The target was an RpiR family transcriptional regulator from the Rhizobium/Agrobacterium group, possibly just one domain of it.

Target sequence: MCRILVIEEPTTFDELVDIVCASDQKLSSDQALVAKTIISTPEIMAFGTARSVADRCGTSPSTVMRLATSLGFASFRELRKLFRQHVRMTSSRSSK

Starting nanobody, numbered sequentially along the chain: EVQLVESGGGLVQAGGSLRLSCVASGIDIEGLLMAWYRQPPGNERDWVATIIGDRLYYADSVKGRFTVSRDNAKNTLYLQMNSLEPEDTATYYCWDDPPDIWGQGTLVTVSS

Folding the sequences together gives this model.
């Protein structure tokens, strides 16, 4: 069991990107594809479900759910919450 | 108290168009993250479209056929649905987050 990463959940989108870009955190090739896809197209994660994200990436909903725990989140819902946060922050910065 | 009330659902022939409305009360929707979701009979709720600020996002299945928009003066979110197909049959829900509020839904039935 990975000890420290399970305890420290990423709190920002940039922290998440750093974890994904760092060395392999037990990500399978399917999990890595999902991670890259949701980082490049955050809305599919922010507003989707494990099933809809999996369908987009050609994988299974269980792969998407396991990705969330591999990245340090308690659940898919907590991973999605971070993406919703990110989408809101991007909108705030677009004014002016 | 924040409320969202959907309307405009009904029976429509395939290939037709329908416009849904979501009237908000208790909150000013200008600039907020709002979305449309739909729940087909016997299935889970699926994402349809999102508006936040000036940005619009669409699920692949509706892109090019559906348009989300907002009228700030009427505090109303719209979903224009064109080229409807039987697969679009669902109860359509308006959603706002924060404060994570759902409407009661409006049924759209697309007949072949």
């Amino acid at each position: 069991m990975c000890r420290i990463l399970v305890i420290e959940e990423p709190t920002t989108f940039d922290e998440l990107v750093d974890i994904v870009c760092a060395s392999d955190q037990k990500l399978s090739s399917d999990q890595a594809l999902v991670a890259k896809t949701i980082i490049s197209t955050p809305e599919i994660m922010a507003f989707g479900t494990a099933r809809s994200v999996a369908d987009r990436c050609g994988t299974s909903p269980s792969t998407v759910m396991r990705l969330a725990t591999s990245l340090g989140f308690a659940s898919f819902r907590e991973l999605r919450k971070l993406f919703r946060q990110h989408v809101r922050m991007t909108s705030s910065r677009s004014s002016k | 108290e924040v409320q969202l009330v959907e309307s405009g659902g009904g029976l429509v022939q395939a290939g037709g168009s329908l416009r849904l409305s979501c009237v908000a009360s208790g909150i000013d929707i200008e600039g907020l993250l709002m979305a449309w979701y739909r729940q087909p009979p016997g299935n889970e709720r699926d994402w349809v479209a999102t508006i936040i600020g000036d940005r619009l996002y669409y699920a692949d299945s509706v892109k090019g056929r559906f348009t989300v928009s907002r009228d700030n003066a009427k505090n109303t979110l719209y979903l224009q649905m064109n080229s409807l197909e039987p697969e679009d049959t669902a109860t359509y829900y308006c959603w706002d987050d924060p404060p994570d509020i759902w409407g009661q839904g409006t049924l759209v039935t697309v007949s072949s």

All structures and binding effects here were computed rather than measured, and they may be mistaken.

## Candidate 1: position 55

The edit R55Q, in the binder's CDR2, was expected to help. Arg55 had rested against the target's Thr90 and Ser91, whereas Gln55 touched only Ser91. Lost contact does not explain a gain, but this face of the target is rich in arginine, so shedding a positive charge may have suited it. This candidate became the working design.

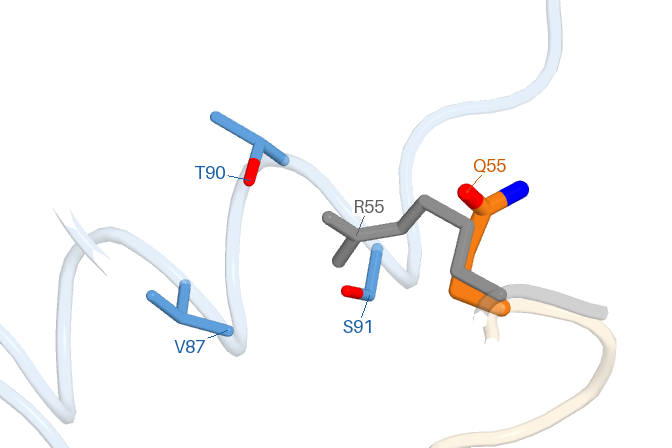
R55Q near the target's Val87, Thr90 and Ser91, with the old side chain gray, the new one orange and target residues blue. In every panel, a dashed line is a polar contact in that particular model; some don't hold up in repeat predictions, and the text doesn't count them.

## Candidate 2: positions 57, 95 and 97

Y57R in CDR2, with W95E and D97E in CDR3, scored far below the working design. Tyr57 had packed against the target's Glu43 and Val87, Trp95 against its Phe47 and Arg84, and Asp97 had formed salt bridges with its Arg84 and Arg88. The new charges looked complementary, yet no reliable binding arrangement emerged. Losing aromatic surface may have outweighed them.

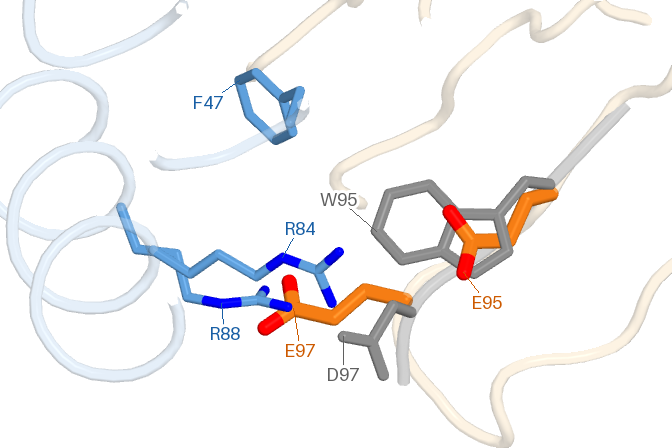
D97E and W95E overlaid on the earlier pose, with the target's Phe47, Arg84 and Arg88.

## Candidate 3: positions 33, 52 and 55

Together, L33H, I52K and Q55S were expected to hurt badly. Leu33, in CDR1, had lain against the target's Phe47 and Arg88, while Ile52 and Gln55 met its Ser91. The variant could not be placed with confidence. Two hydrophobic side chains had turned polar, one bringing positive charge near the target's Arg88, and either could have been costly.

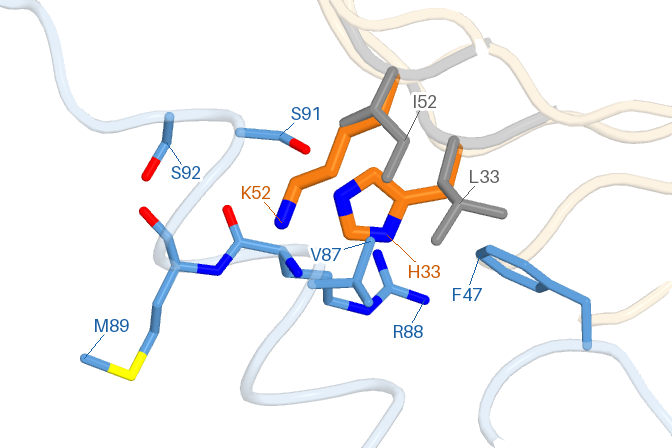
L33H and I52K overlaid on the earlier pose, near the target's Phe47, Arg88 and Ser91.

## Candidate 4: positions 52 and 53

The CDR2 pair I52V and G53N scored above the working design. The smaller Val52 preserved the contact with the target's Ser91. Gly53 had made no lasting contact, but Asn53 leaned against Ser91 and hydrogen-bonded to its backbone. That new bond was a plausible source of the gain, although neither edit was tested alone. Both were carried forward.

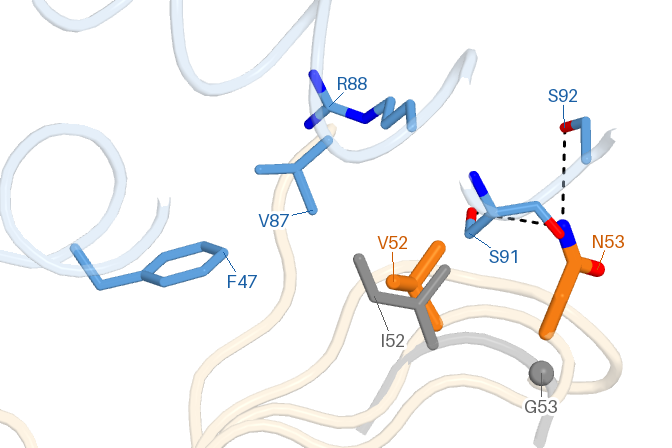
I52V and G53N beside the target's Val87, Arg88, Ser91 and Ser92.

## Candidate 5: positions 33 and 95

With L33N and W95H, the score fell far below that of the working design. Asn33 only grazed the target's Arg88 and left its Phe47, and His95 kept none of the tryptophan's steady contact with Phe47 and Arg84. The binder's Asn53 also stopped packing against the target's Ser91. These polar replacements apparently could not cover the phenylalanine ring as leucine and tryptophan had.

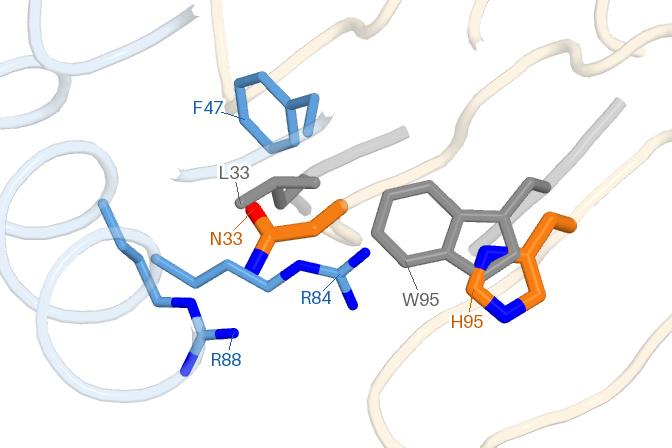
L33N and W95H with the target's Phe47, Arg84 and Arg88.

## Candidate 6: positions 33, 52 and 97

A candidate combining L33S, V52T and D97T scored well below the working design, by a large margin. Its position on the target was uncertain. Serine offered little to replace Leu33 against the target's Phe47, and Thr52 made the side chain beside its Ser91 more polar. Thr97 lacked the charge that had paired with the target's Arg84 and Arg88. Their separate costs remained unknown.

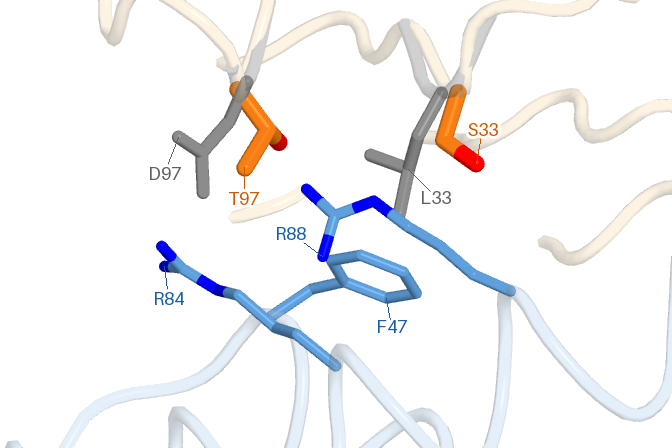
D97T and L33S overlaid on the earlier pose, beside the target's Phe47, Arg84 and Arg88.

## Candidate 7: position 50

On its own, T50W in CDR2 was expected to hurt severely. Thr50 had sat against the target's Phe47, and with tryptophan there the model found no dependable pose. Aromatic rings often pack well together, but the binder's Leu33, Trp47 and Trp95 already surrounded this one. There was probably no room for so large an addition.

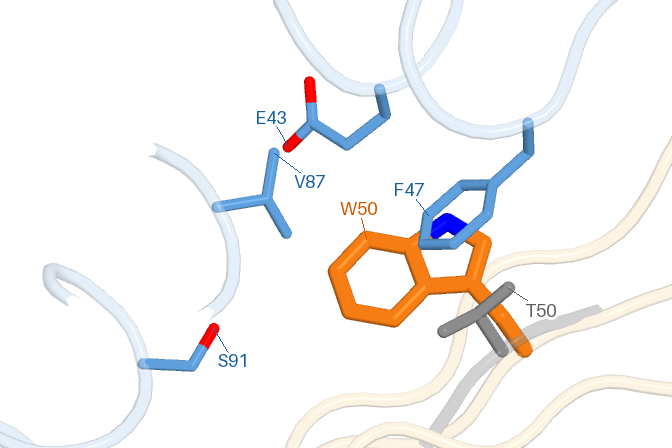
T50W near the target's Glu43, Phe47, Val87 and Ser91.

## Candidate 8: position 34

The CDR1 edit M34V scored below the working design. Neither methionine nor valine made sustained contact with the target, so the contacts did not explain the drop. This position usually points into a nanobody's core, and a shorter, branched side chain might have altered the support for neighboring Leu33.

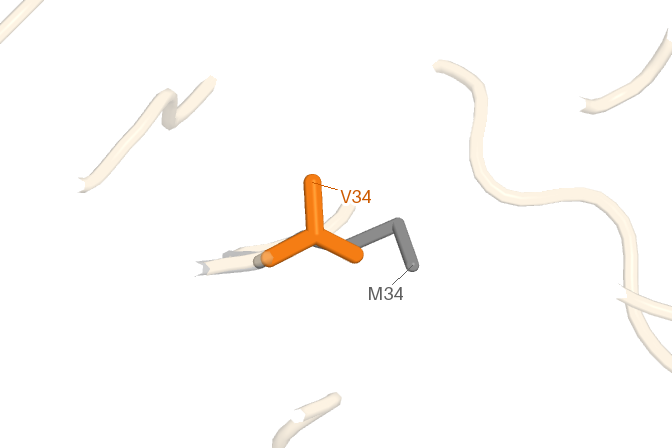
M34V, with no target residue close enough to be drawn.

## Candidate 9: positions 52, 53 and 54

Changing CDR2 with V52L, N53G and D54R was expected to hurt. Leu52 reached further than valine, touching the target's Val87, Arg88 and Ser91 and making a backbone hydrogen bond to Ser91. However, Gly53 gave up the asparagine's bond and packing there. Arg54 just brushed the target's Ser95, where aspartate had made no regular contact. Broader packing evidently did not compensate, perhaps for losing Asn53 or for the added positive charge.

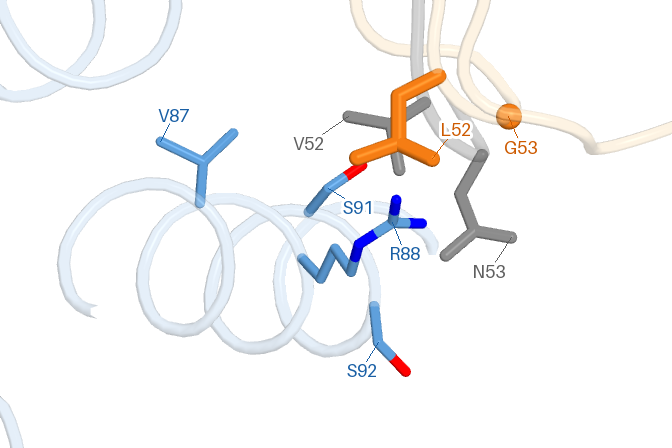
V52L and N53G beside the target's Val87, Arg88, Ser91 and Ser92.

## Candidate 10: positions 33 and 97

L33F and D97N put the next candidate far below the working design. No convincing complex was predicted. Phenylalanine remained hydrophobic but was bulkier than the leucine that had fitted against the target's Phe47 and Arg88. Asparagine resembled aspartate in shape but could not form salt bridges with the target's Arg84 and Arg88. Crowding, lost charge or both may have been responsible.

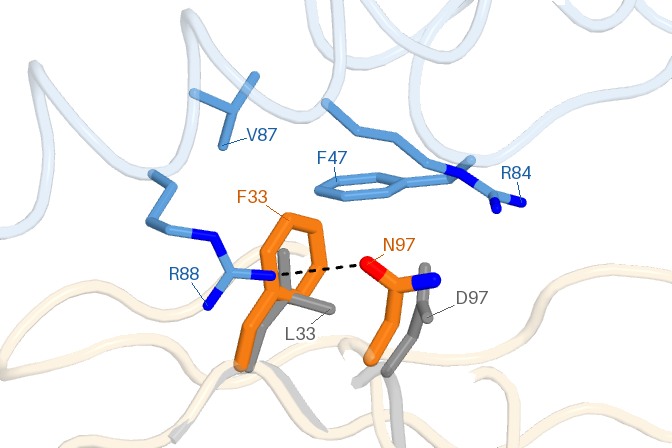
L33F and D97N with the target's Phe47, Arg84, Val87 and Arg88.

## Candidate 11: positions 56, 57 and 98

L56T and Y57I in CDR2, plus P98K in CDR3, were expected to help. Position 56 still had no stable target contact, and Ile57 kept the tyrosine's contact with the target's Glu43 while losing Val87. Lys98 packed against the target's Arg88, which proline had hardly reached, though this brought like charges close together.

Elsewhere, the binder's Glu44 regained a salt bridge with the target's Arg51 that the starting design had made. Val52 gained contact with the target's Arg88, while Asp97 lost its backbone hydrogen bond to that residue. A small shift in overall fit may have outweighed the repulsion, but no single edit could be credited. All three entered the working design.

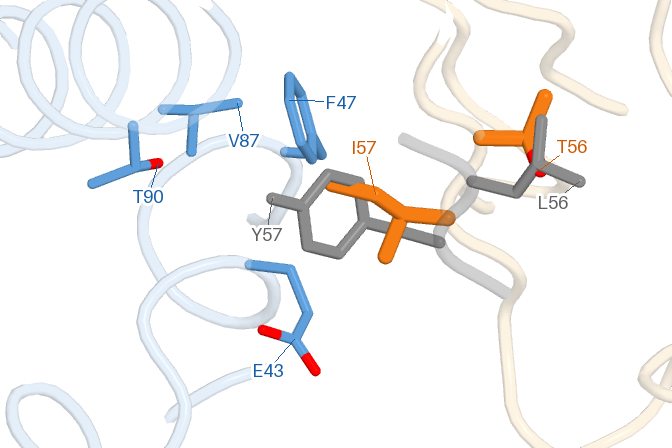
Y57I and L56T near the target's Glu43, Phe47, Val87 and Thr90.

## Candidate 12: positions 95 and 97

The CDR3 edits W95I and D97L scored far below the new working design. The model could not settle on a pose. Isoleucine lacked the broad ring that had met the target's Phe47 and Arg84, and leucine removed the negative partner for its Arg84 and Arg88. Hydrophobicity alone seemed a poor substitute for shape and charge.

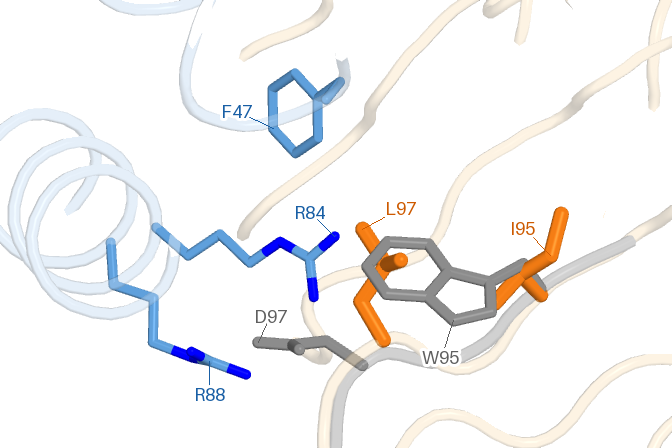
D97L and W95I overlaid on the earlier pose, with the target's Phe47, Arg84 and Arg88.

## Candidate 13: positions 33, 53 and 97

A large penalty was expected from L33Y, N53F and D97E, which were predicted to hurt as a group. No trustworthy pose remained. Tyr33 added bulk beside the target's Phe47, and Phe53 lacked the amide for hydrogen bonding to its Ser91. Glu97 kept the charge facing the target's Arg84 and Arg88 on a longer arm, but the accompanying edits obscured whether that was tolerable.

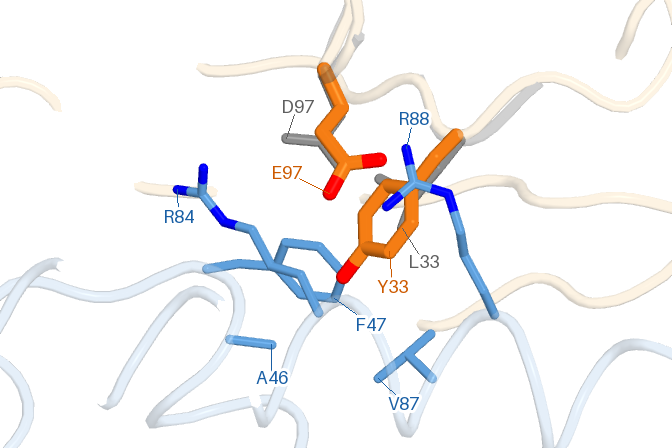
L33Y and D97E overlaid on the earlier pose, near the target's Phe47, Arg84 and Arg88.

## Candidate 14: positions 52, 57 and 95

The trio V52Y, I57V and W95L scored far below the working design, and its placement was unresolved. Tyrosine was much larger than the valine beside the target's Arg88 and Ser91. Meanwhile, Val57 offered less reach toward the target's Glu43, and Leu95 less surface for its Phe47 and Arg84. The candidate may have been crowded in one place and underfilled in another.

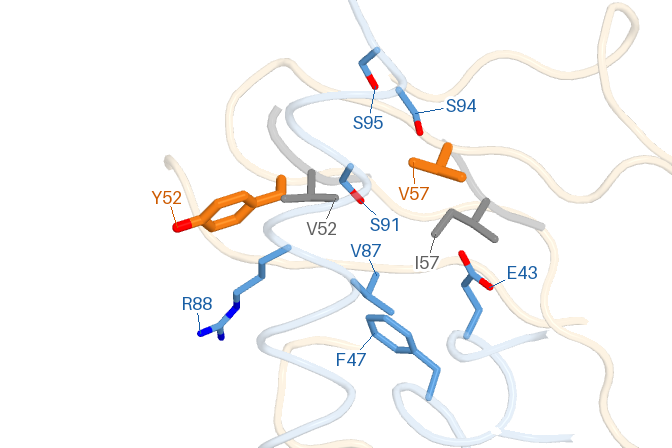
V52Y and I57V near the target's Glu43, Phe47, Arg88 and Ser91.

## Candidate 15: positions 33, 50 and 52

L33I, T50R and V52I were expected to hurt considerably. The prediction gave no clear binding mode. Ile33 changed the branching of a side chain against the target's Phe47 and Arg88, while Ile52 restored the starting residue. Arg50 was the likeliest culprit, though not isolated, because it put a long, charged side chain where compact threonine had met Phe47.

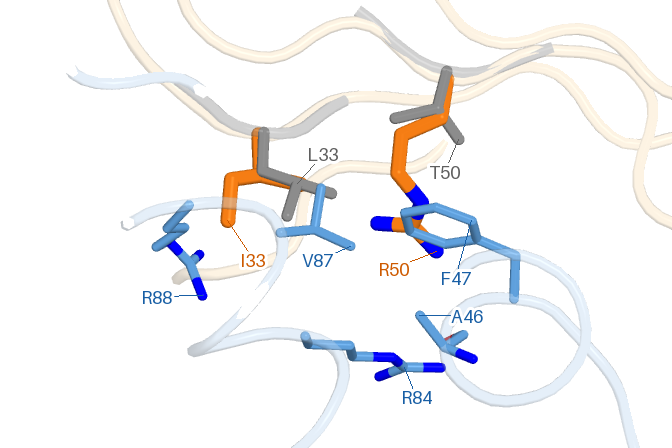
T50R and L33I overlaid on the earlier pose, beside the target's Phe47, Arg84, Val87 and Arg88.

## Candidate 16: positions 55 and 95

Pairing Q55H with W95Q gave a score far below the working design's. His55 touched the target's Ser91 as glutamine had, and the binder's Glu44 gained packing against the target's Arg51. Gln95, however, lost the target's Phe47 and scarcely reached its Arg84. Since position 55 held its contact, the missing tryptophan was the more probable cause.

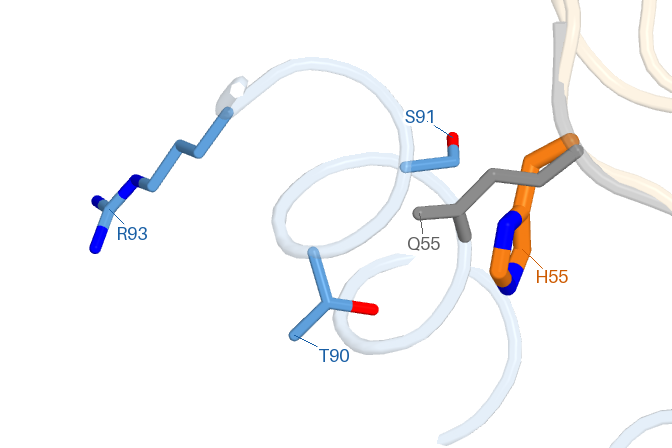
Q55H beside the target's Thr90, Ser91 and Arg93.

## Candidate 17: positions 33, 50 and 95

The combination of L33Y, T50V and W95E was expected to hurt greatly. All three original residues had touched the target's Phe47, and without them the binder had no well-defined position. Valine was close to threonine in size, so the larger Tyr33 and the charged Glu95 seemed more likely to have disturbed the packing around that ring.

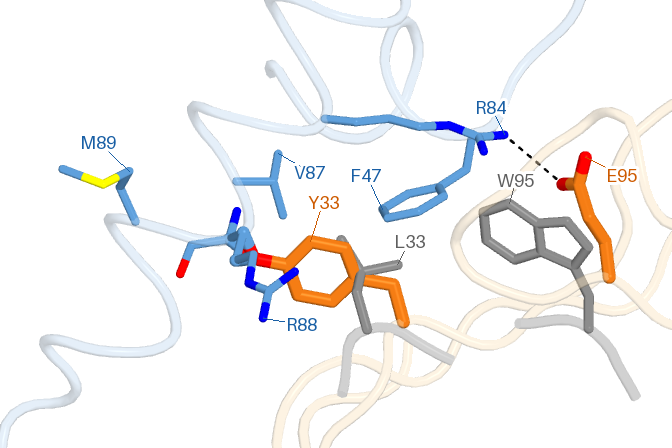
L33Y and W95E near the target's Phe47, Arg84, Val87 and Arg88.

## Candidate 18: positions 52, 95 and 98

V52I, W95L and K98W also scored far below the working design. The complex could not be modeled reliably. Ile52 added a little bulk by the target's Arg88 and Ser91, and Trp98 removed the like charge beside Arg88. Any benefit may have been swamped by losing Trp95 against the target's Phe47 and Arg84, or the new tryptophan may itself have fitted poorly.

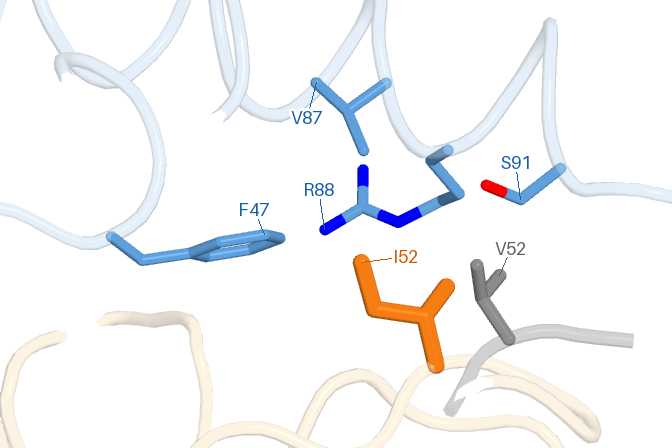
V52I with the target's Phe47, Val87, Arg88 and Ser91.

## What the predictions favor

Candidate 11 was the best overall and scored far above the start, with a confidently predicted interface. It carried I52V, G53N, R55Q, L56T, Y57I and P98K.

Final sequence: EVQLVESGGGLVQAGGSLRLSCVASGIDIEGLLMAWYRQPPGNERDWVATIVNDQTIYADSVKGRFTVSRDNAKNTLYLQMNSLEPEDTATYYCWDDKPDIWGQGTLVTVSS

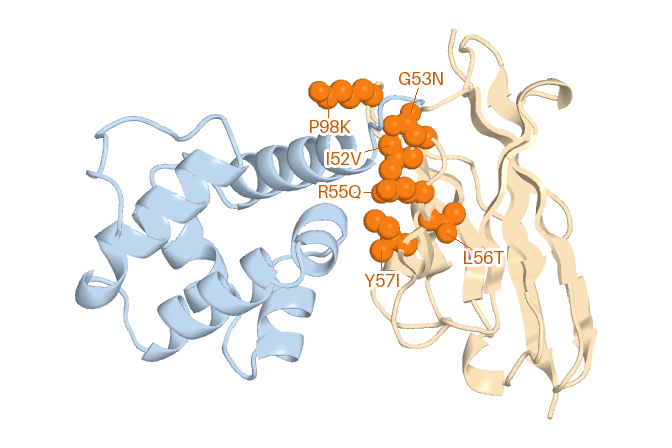
The whole final complex, with the target pale blue, the binder pale orange and side chains that differ from the start as orange spheres.

The predictions favored a close, largely hydrophobic fit around the target's Phe47, supplied by the binder's Leu33, Trp47, compact Thr50 and broad Trp95. The binder's Tyr37 added a hydrogen bond to the backbone of Phe47. Around this patch, acidic binder residues met target arginines: Asp97 paired with Arg84 and Arg88, Glu44 with Arg51, and Asp100 with Arg77.

The predicted gains came mostly from edits to CDR2. The favored arrangement placed a modest hydrophobic Val52, a hydrogen-bonding Asn53 and a neutral Gln55 against the target's Ser91, with Ile57 against its Glu43. The binder's Lys98 was tolerated beside the target's Arg88, though its own contribution was unresolved.

The predictions argued against a bulky side chain at binder position 50 and against shortening Met34 to valine. They also favored keeping Leu33, Trp95 and Asp97: every candidate that replaced one of them scored far lower, although each of those candidates carried other edits too.